The starting design is an antibody Fv modelled against the dynein light chain roadblock. Its heavy chain (HC) and light chain (LC) sit together over a stretch of the target that runs from a loop through a short strand and a second loop into a helix.

Target sequence: MTPVEETLKRIQSHKGVIGTMVVNAEGIPIRTTLDNSTTVQYAGLLHHLTMKAKSTVRDIDPQNDLTFLRIRSKKHEIMVAPDKEYLLIVIQNPCE

Starting design: VH: EVTLKESGPALVKPTQTLTLTCTFSGFSVSSSDFAAGWIRQPPGKALEWLANIYWNDKKHYNPSLKNRLTISKDTSKNQVVLTMTNMDPVDTATYYCARIDFFQFDVWGQGTMVTVSS VL: DIQMTQSPSSLSASVGDRVTITCLASEDIGKYVAWYQQKPGKAPKLLIYAAKILHSGVPSRFSGSGSGTDYTLTISSLQPEDFATYYCQQTYISTLTFGGGTKVEIK

In silico complex, binder last:
Amino acid sequence: MTPVEETLKRIQSHKGVIGTMVVNAEGIPIRTTLDNSTTVQYAGLLHHLTMKAKSTVRDIDPQNDLTFLRIRSKKHEIMVAPDKEYLLIVIQNPCE
Amino acid sequence: EVTLKESGPALVKPTQTLTLTCTFSGFSVSSSDFAAGWIRQPPGKALEWLANIYWNDKKHYNPSLKNRLTISKDTSKNQVVLTMTNMDPVDTATYYCARIDFFQFDVWGQGTMVTVSS
Amino acid sequence: DIQMTQSPSSLSASVGDRVTITCLASEDIGKYVAWYQQKPGKAPKLLIYAAKILHSGVPSRFSGSGSGTDYTLTISSLQPEDFATYYCQQTYISTLTFGGGTKVEIK
Repeated sequence: MTPVEETLKRIQSHKGVIGTMVVNAEGIPIRTTLDNSTTVQYAGLLHHLTMKAKSTVRDIDPQNDLTFLRIRSKKHEIMVAPDKEYLLIVIQNPCE
Repeated sequence: EVTLKESGPALVKPTQTLTLTCTFSGFSVSSSDFAAGWIRQPPGKALEWLANIYWNDKKHYNPSLKNRLTISKDTSKNQVVLTMTNMDPVDTATYYCARIDFFQFDVWGQGTMVTVSS
Repeated sequence: DIQMTQSPSSLSASVGDRVTITCLASEDIGKYVAWYQQKPGKAPKLLIYAAKILHSGVPSRFSGSGSGTDYTLTISSLQPEDFATYYCQQTYISTLTFGGGTKVEIK
């Protein structure tokens, strides 16, 4: 069990968290708390979107880097935190 | 140190309903990352996946057996329960429960043999 | 449904041999493949996941490879404890399916 797995367990235990996953540089999930079909779908979509967000931040300012992406929708809030070659993804309820 | 143990009847008559329980030790079925499944293996034959259940009560069933299977969890007893209706002699098999870690079965019970005959 | 066609159904080999087992998926499964080892009278054990990642404690003589529809489990130098039945499993969609198994026997 890796430090990444320990971090995911802590996040998953917070109220409102629906699921967590870690996605590698190729868009492949390597850890998840969700089922196969949901994980594969979310990982692919969010990896692609995050790569676009990274390029946007760097195109605007080449000295800058994306550190965090938050997507709030009617039913969910999705948070993506790039960490080196990985993406930490958290899906949670949008309640405040 | 996580162990799983299947329990249930060794012998079931045709048409009866089979109920199997899987008791977890060293891991809570109430955990926010809990997932588990059932797999069977007829004597001398290949593994056949039956059902999965997740911490959020999401469930998936083998499509060919979907109308006969129910999976649930009993958090008070730290158990996962499989019910299979209308048993037939072709359902004779060893039944395993297993923990899902990521997408695959990383910890398995010892299995319980269920024979379906008159 | 995704079908997994495993071959060969059985093989005979000697200690020290290189053994290759293949698994063909009915559609592209994106490297979402697990491999299990099962000895007679015992429950299966996870060997490999994500097509090529060794599960904790699995000897390095085991390796996995493949992409798309074609996947392979290789044992580089067969040991006495490796005589067993091996199964692949697609983990691409939540309605999981196993291959038919490959029995590895002593020649």

Numbering is sequential along each chain, and residues without HC or LC belong to the target. The structures are predictions, and every effect on binding comes from computation rather than experiment.

At the centre, HC F102 lies along P29 to T32, HC F103 rests against P29, T32, N36, T39 and V40, and HC D101 pairs with R31. HC Y54, HC K58 and HC H60 surround D35, while HC S32 and HC W55 reach Q12. LC Y32 covers P29 and shares V40 with LC Y92. The backbone of LC T91 hydrogen-bonds to N36, and LC S94 bonds to D35, N36 and S37. This design is the initial running best, and each trial is built on the running best of the moment.

Trial 1 makes the swap LC Y32A. Predicted binding is greatly reduced, and the starting design stays. The tyrosine ring covers P29 and V40, two nonpolar side chains that suit a broad, flat partner. Alanine offers only a methyl group. The variant cannot be placed on the target with confidence, so its contacts are unknown, but losing that cover is the likely cause.

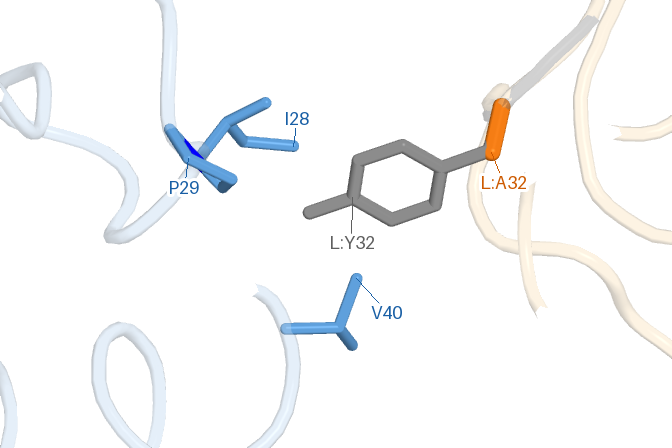
LC Y32A is overlaid on the earlier pose near I28, P29 and V40, with the old side chain gray, the new one orange and target residues blue. The close-ups each come from a single predicted structure, whose polar contacts are dashed; the text follows the consensus of the predictions, so the two can differ.

Trial 2 combines HC S32Y + HC F102V. The pair outperforms the starting design in silico and becomes the running best. Where serine meets only Q12, tyrosine spreads across L8, K9 and Q12 on the target's first helix and also reaches T33. Valine merely grazes the stretch that HC F102 covered. Elsewhere, HC W55 loses I18, and HC K58 loses its packing against D35 and its hydrogen bond to T38. The added helix contact plausibly outweighs these losses, though neither swap is tested alone.

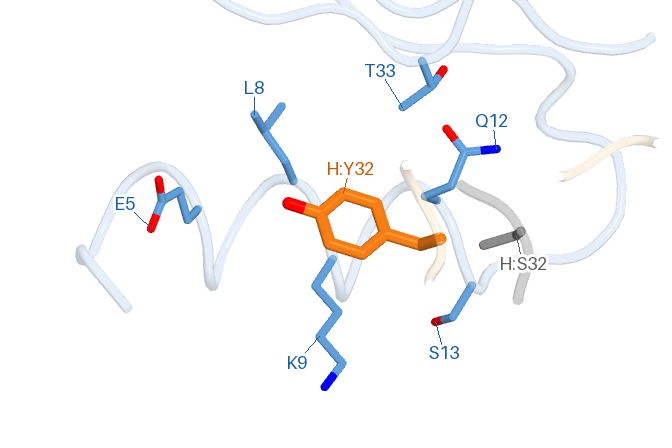
HC S32Y is shown with L8, K9, Q12 and T33.

Trial 3 tests HC Y32F. Predicted binding is essentially unchanged, so tyrosine remains. Phenylalanine lacks the hydroxyl but lies against the same L8, K9, Q12 and T33. This suggests that the ring does the useful work here.

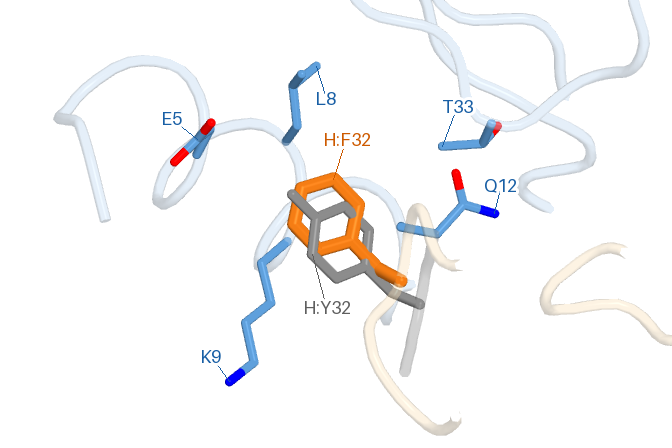
HC Y32F is shown beside L8, K9, Q12 and T33.

Trial 4 introduces LC L96E, which performs about level with the running best in silico and is not kept. Leucine hardly reaches N36, whereas glutamate forms a hydrogen bond to it. A charged group must give up some water to enter an interface, and that cost may cancel the value of the bond.

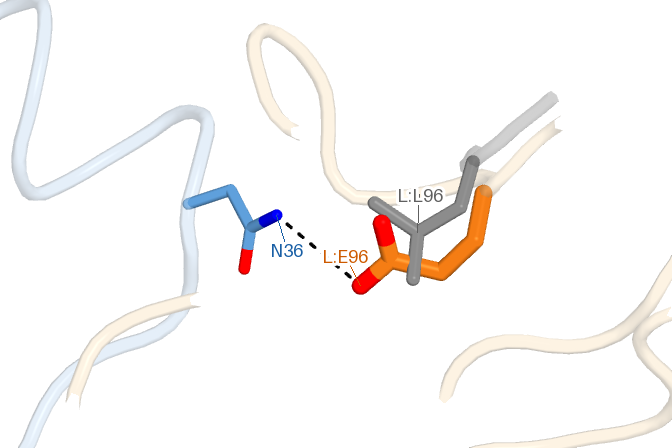
LC L96E is shown next to N36.

Trial 5 pairs HC W55Y + LC I93T. Predicted binding stays about the same, and neither swap is carried forward. Tryptophan sits against Q12 and T33 and bonds to the T33 backbone, while tyrosine only brushes Q12. Threonine, like isoleucine before it, scarcely meets N36 and S37. HC K58 regains its packing against D35, but the contacts do not clearly explain why losing the tryptophan costs so little.

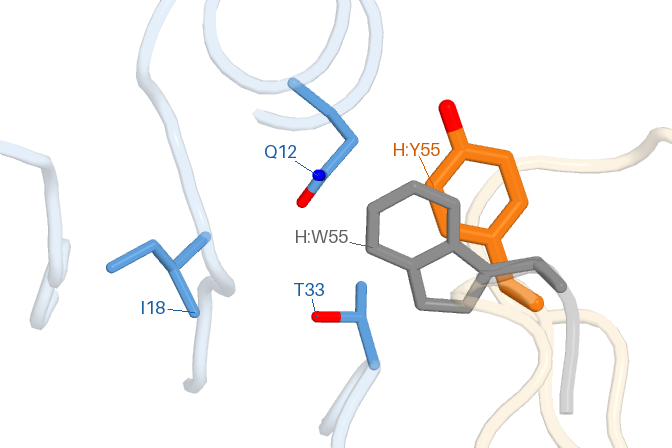
HC W55Y is shown with Q12, I18 and T33.

Trial 6 makes HC Y32L + HC F103V. The variant roughly matches the running best in silico and is set aside. Leucine holds only Q12, and HC W55 loses its own contact with that residue. Valine gives up P29 and V40 but stays against N36 and T39, and its backbone now bonds to N36. HC V102 also settles onto P29, and LC A50 onto I28. A level result from two swaps can hide a loss at one site and a gain at the other.

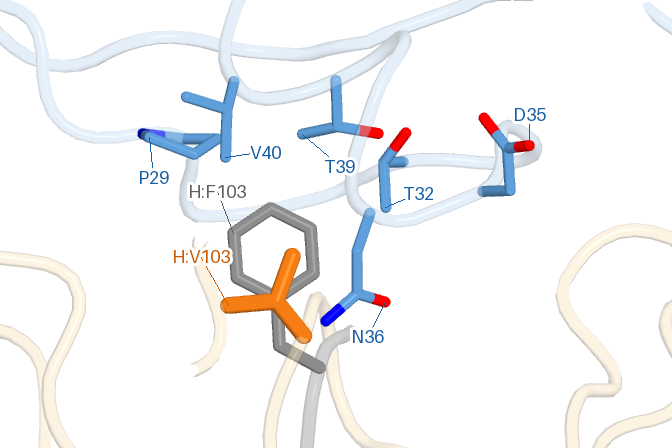
HC F103V is shown among P29, N36, T39 and V40.

Trial 7 brings in HC D33N + LC S94N. Predicted binding is greatly improved, and both swaps join the running best. LC N94 preserves the serine's hydrogen bonds to D35, N36 and S37, and its longer side chain adds packing against D35 and S37. Asparagine thus seems to fill this polar site more fully. HC N33 makes only glancing contact with T32 and T33, but the swap removes a negative charge, which could matter even at a distance. The trial cannot divide the credit.

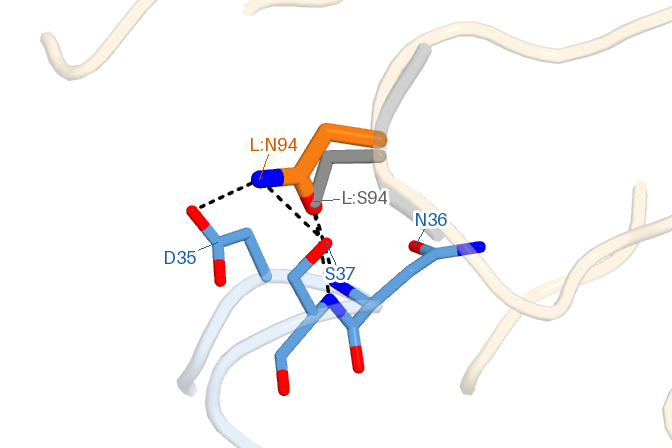
LC S94N is shown with D35, N36 and S37.

Trial 8 tries HC F103Y + LC L96R. It underperforms by a wide margin in silico and is dropped. Tyrosine keeps P29 and gains hydrogen bonds to the P29 backbone and to N36, but loses the phenylalanine's packing against N36, T39 and V40. Arginine also bonds to N36, bringing a bulky charged group to the same spot. The new bonds apparently fail to repay the lost packing or the crowding, and either swap could be responsible.

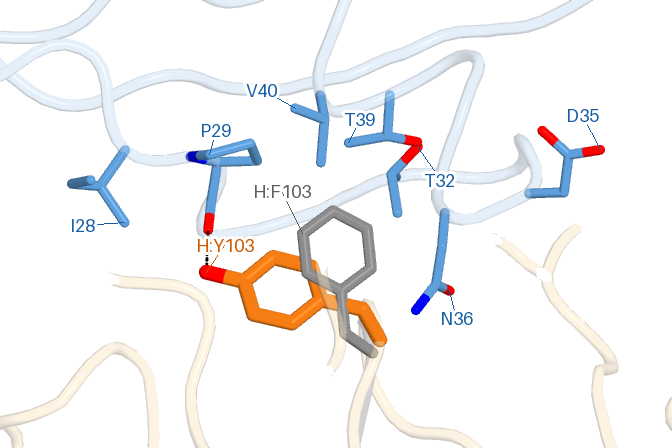
HC F103Y is shown with P29, N36, T39 and V40.

Trial 9 combines HC V102Q + LC I93M. Predicted binding is reduced, so the running best stands. In that design, valine rests against I30 and T32. Glutamine instead lies against I30 and R31 and bonds to the backbone of R31 and T32. Methionine remains as marginal to N36 and S37 as isoleucine. The cost of burying a flexible polar side chain on the strand is a possible reason, although the contacts alone do not account for the decline.

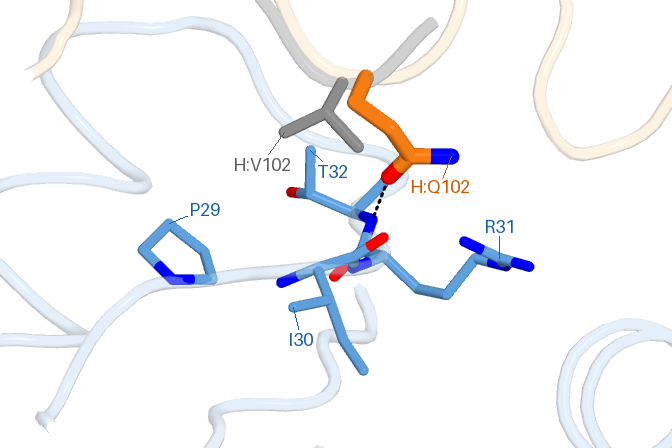
HC V102Q is shown along P29, I30, R31 and T32.

Trial 10 tests HC N33H + HC Y54A. The pair underperforms in silico and is not retained. Histidine skims T32 and T33 much as asparagine does. The clearer change is at HC Y54, which leans on D35 and hydrogen-bonds to N36, whereas alanine makes no consistent contact. Removing this support from the D35 loop probably contributes to the loss.

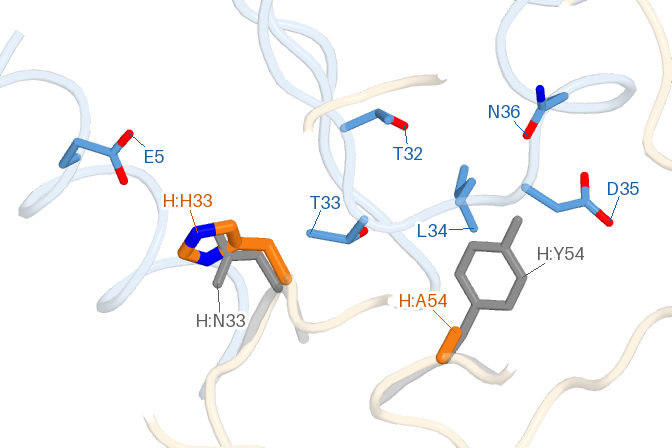
HC N33H + HC Y54A are shown with T32, T33, D35 and N36.

Trial 11 makes LC Y32W + LC K52N. Predicted binding is sharply reduced, and both swaps are discarded. Tryptophan keeps P29 and V40 and adds I28, but asparagine loses the salt bridge that LC K52 forms with E26 and finds no lasting partner. The missing charge pair is a reasonable suspect, though the larger ring may also fit less well than its contacts imply.

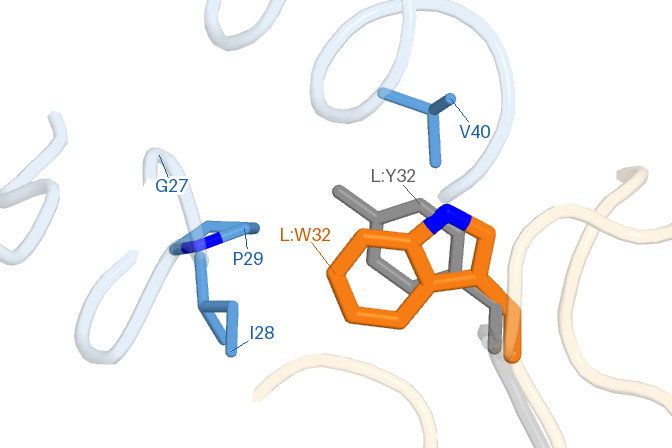
LC Y32W is shown beside G27, I28, P29 and V40.

Trial 12 introduces HC F103I. It outperforms the running best in silico and takes its place. Isoleucine releases P29 and V40, stays against N36 and T39, and gains a hydrogen bond from its own backbone to N36. Valine showed the same pattern in trial 6, while tyrosine in trial 8 made that bond without the packing. A compact, branched side chain may let the backbone approach N36 while still filling the space beside T39.

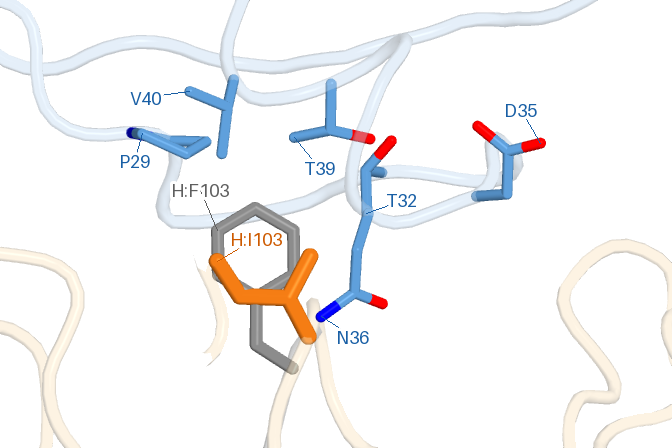
HC F103I is shown among P29, N36, T39 and V40.

Trial 13 pairs HC Y54H + HC V102D. The variant underperforms severely in silico, leaving the running best in place. Before the swaps, tyrosine lies against D35 and valine against P29, I30 and T32. Afterward, no reliable arrangement of the complex emerges. Aspartate would put a charge on a largely nonpolar patch, and histidine may support D35 less well, but both explanations are inferences from the earlier structure.

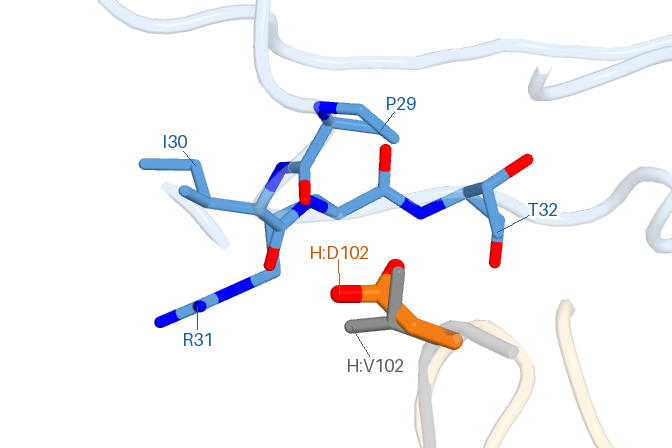
HC V102D is overlaid on the earlier pose beside P29, I30, R31 and T32.

Trial 14 tests LC I93N. Predicted binding is effectively unchanged, and isoleucine stays. Both side chains sit at the fringe of N36 and S37. Exchanging a nonpolar residue for a polar one with so little effect suggests that this side chain contributes little, even though its neighbours in the loop engage the target.

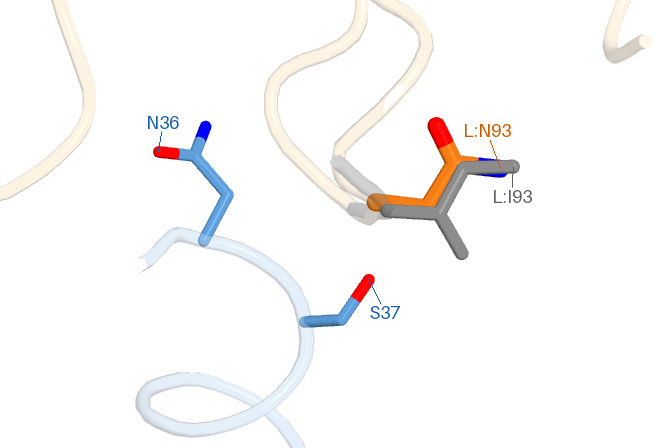
LC I93N is shown near N36 and S37.

Trial 15 combines LC Y32F + LC I93T. In silico it is on a par with the running best, which is retained. Phenylalanine covers P29 and V40 as tyrosine does and also reaches I28, while threonine remains peripheral. Read beside the alanine of trial 1, this points to the ring at LC position 32 as important and its hydroxyl as dispensable.

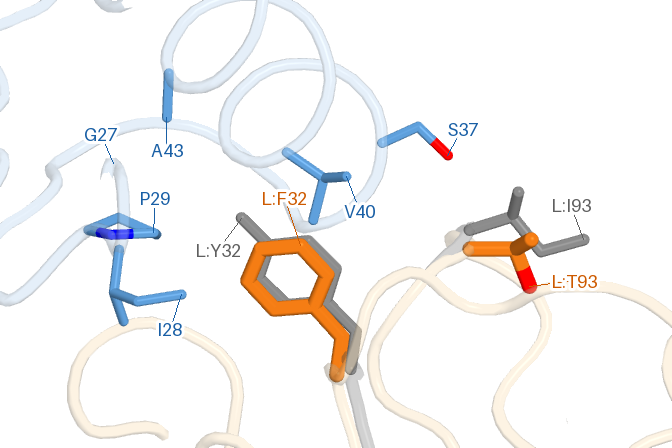
LC Y32F + LC I93T are shown with I28, P29, S37 and V40.

Trial 16 makes HC Y32N + LC T91L. Predicted binding is strongly reduced, and the pair is dropped. Asparagine keeps Q12 and bonds to the K9 backbone, but gives up the ring's packing against L8, K9 and T33. Leucine preserves the backbone bond that LC T91 makes to N36, yet HC I103 loses its own bond to that residue. Thinner cover of the helix and a disturbance around N36 could both contribute.

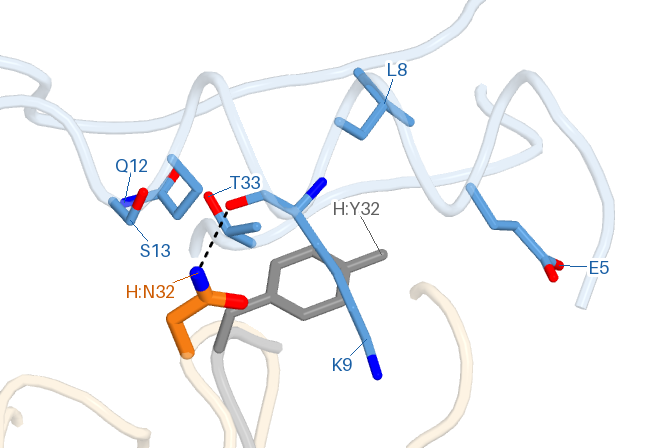
HC Y32N is shown with L8, K9, Q12 and T33.

Trial 17 tries HC Y32D + LC N94S. It underperforms heavily in silico and is not adopted. Aspartate keeps Q12 and forms a salt bridge with R31, but leaves L8, K9 and T33. Serine maintains the hydrogen bonds of LC N94 without its packing against D35 and S37. Both swaps therefore shed close contact, which apparently outweighs the salt bridge and the new packing of HC Y54 against L34 and HC K58 against D35.

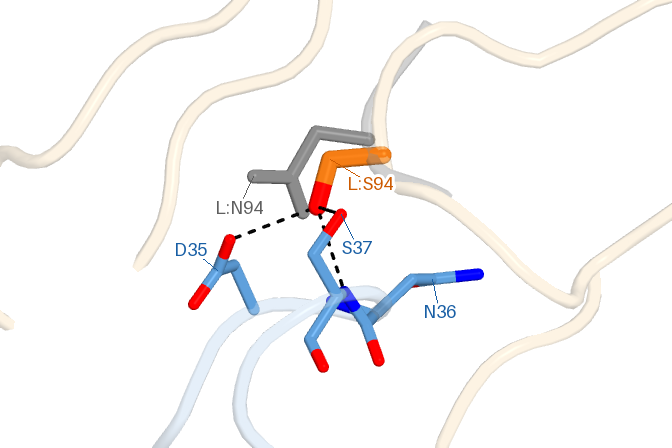
LC N94S is shown with D35, N36 and S37.

The best design overall is the variant from trial 12, which differs from the start by HC S32Y + HC D33N + HC F102V + HC F103I + LC S94N. Its predicted binding is greatly improved over the starting design, and its interface is modelled with confidence.

Final design: VH: EVTLKESGPALVKPTQTLTLTCTFSGFSVSSYNFAAGWIRQPPGKALEWLANIYWNDKKHYNPSLKNRLTISKDTSKNQVVLTMTNMDPVDTATYYCARIDVIQFDVWGQGTMVTVSS VL: DIQMTQSPSSLSASVGDRVTITCLASEDIGKYVAWYQQKPGKAPKLLIYAAKILHSGVPSRFSGSGSGTDYTLTISSLQPEDFATYYCQQTYINTLTFGGGTKVEIK

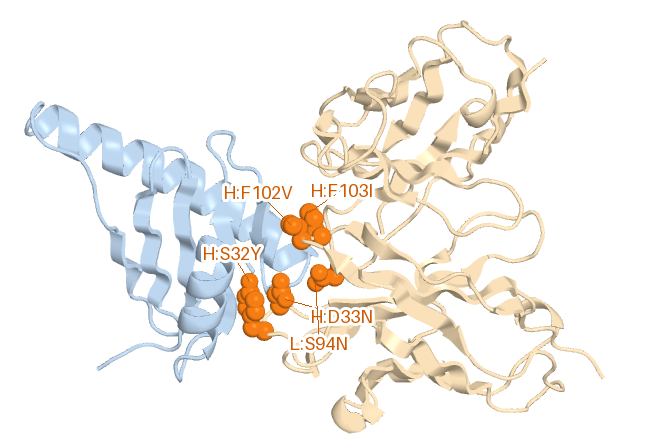
The whole complex is shown with the target pale blue, the binder pale orange and the side chains that differ from the start as orange spheres.

Against this target, the predictions favor two aromatic rings flanking a closely fitted centre. Tyrosine or phenylalanine suits HC position 32, over L8, K9, Q12 and T33, and either also suits LC position 32, over P29 and V40. Between them, branched nonpolar residues are favored: isoleucine at HC 103 against N36 and T39 and, on less direct evidence, valine at HC 102 along the strand. The polar stretch from D35 to S37 is best met by hydrogen bonds combined with packing, supplied by LC N94 together with HC Y54, HC K58 and HC H60. Asparagine at HC 33 accompanies the gain seen with LC N94, while LC 93 tolerates varied side chains.

The predictions disfavor cutting LC Y32 down to alanine. From paired swaps, they also caution against small polar residues at HC 32, polar or charged ones at HC 102, replacing HC Y54, breaking the salt bridge between LC K52 and E26, and adding bulk around N36. A new hydrogen bond or salt bridge is not enough by itself to improve predicted binding, and is best judged together with the packing that the swap gives up.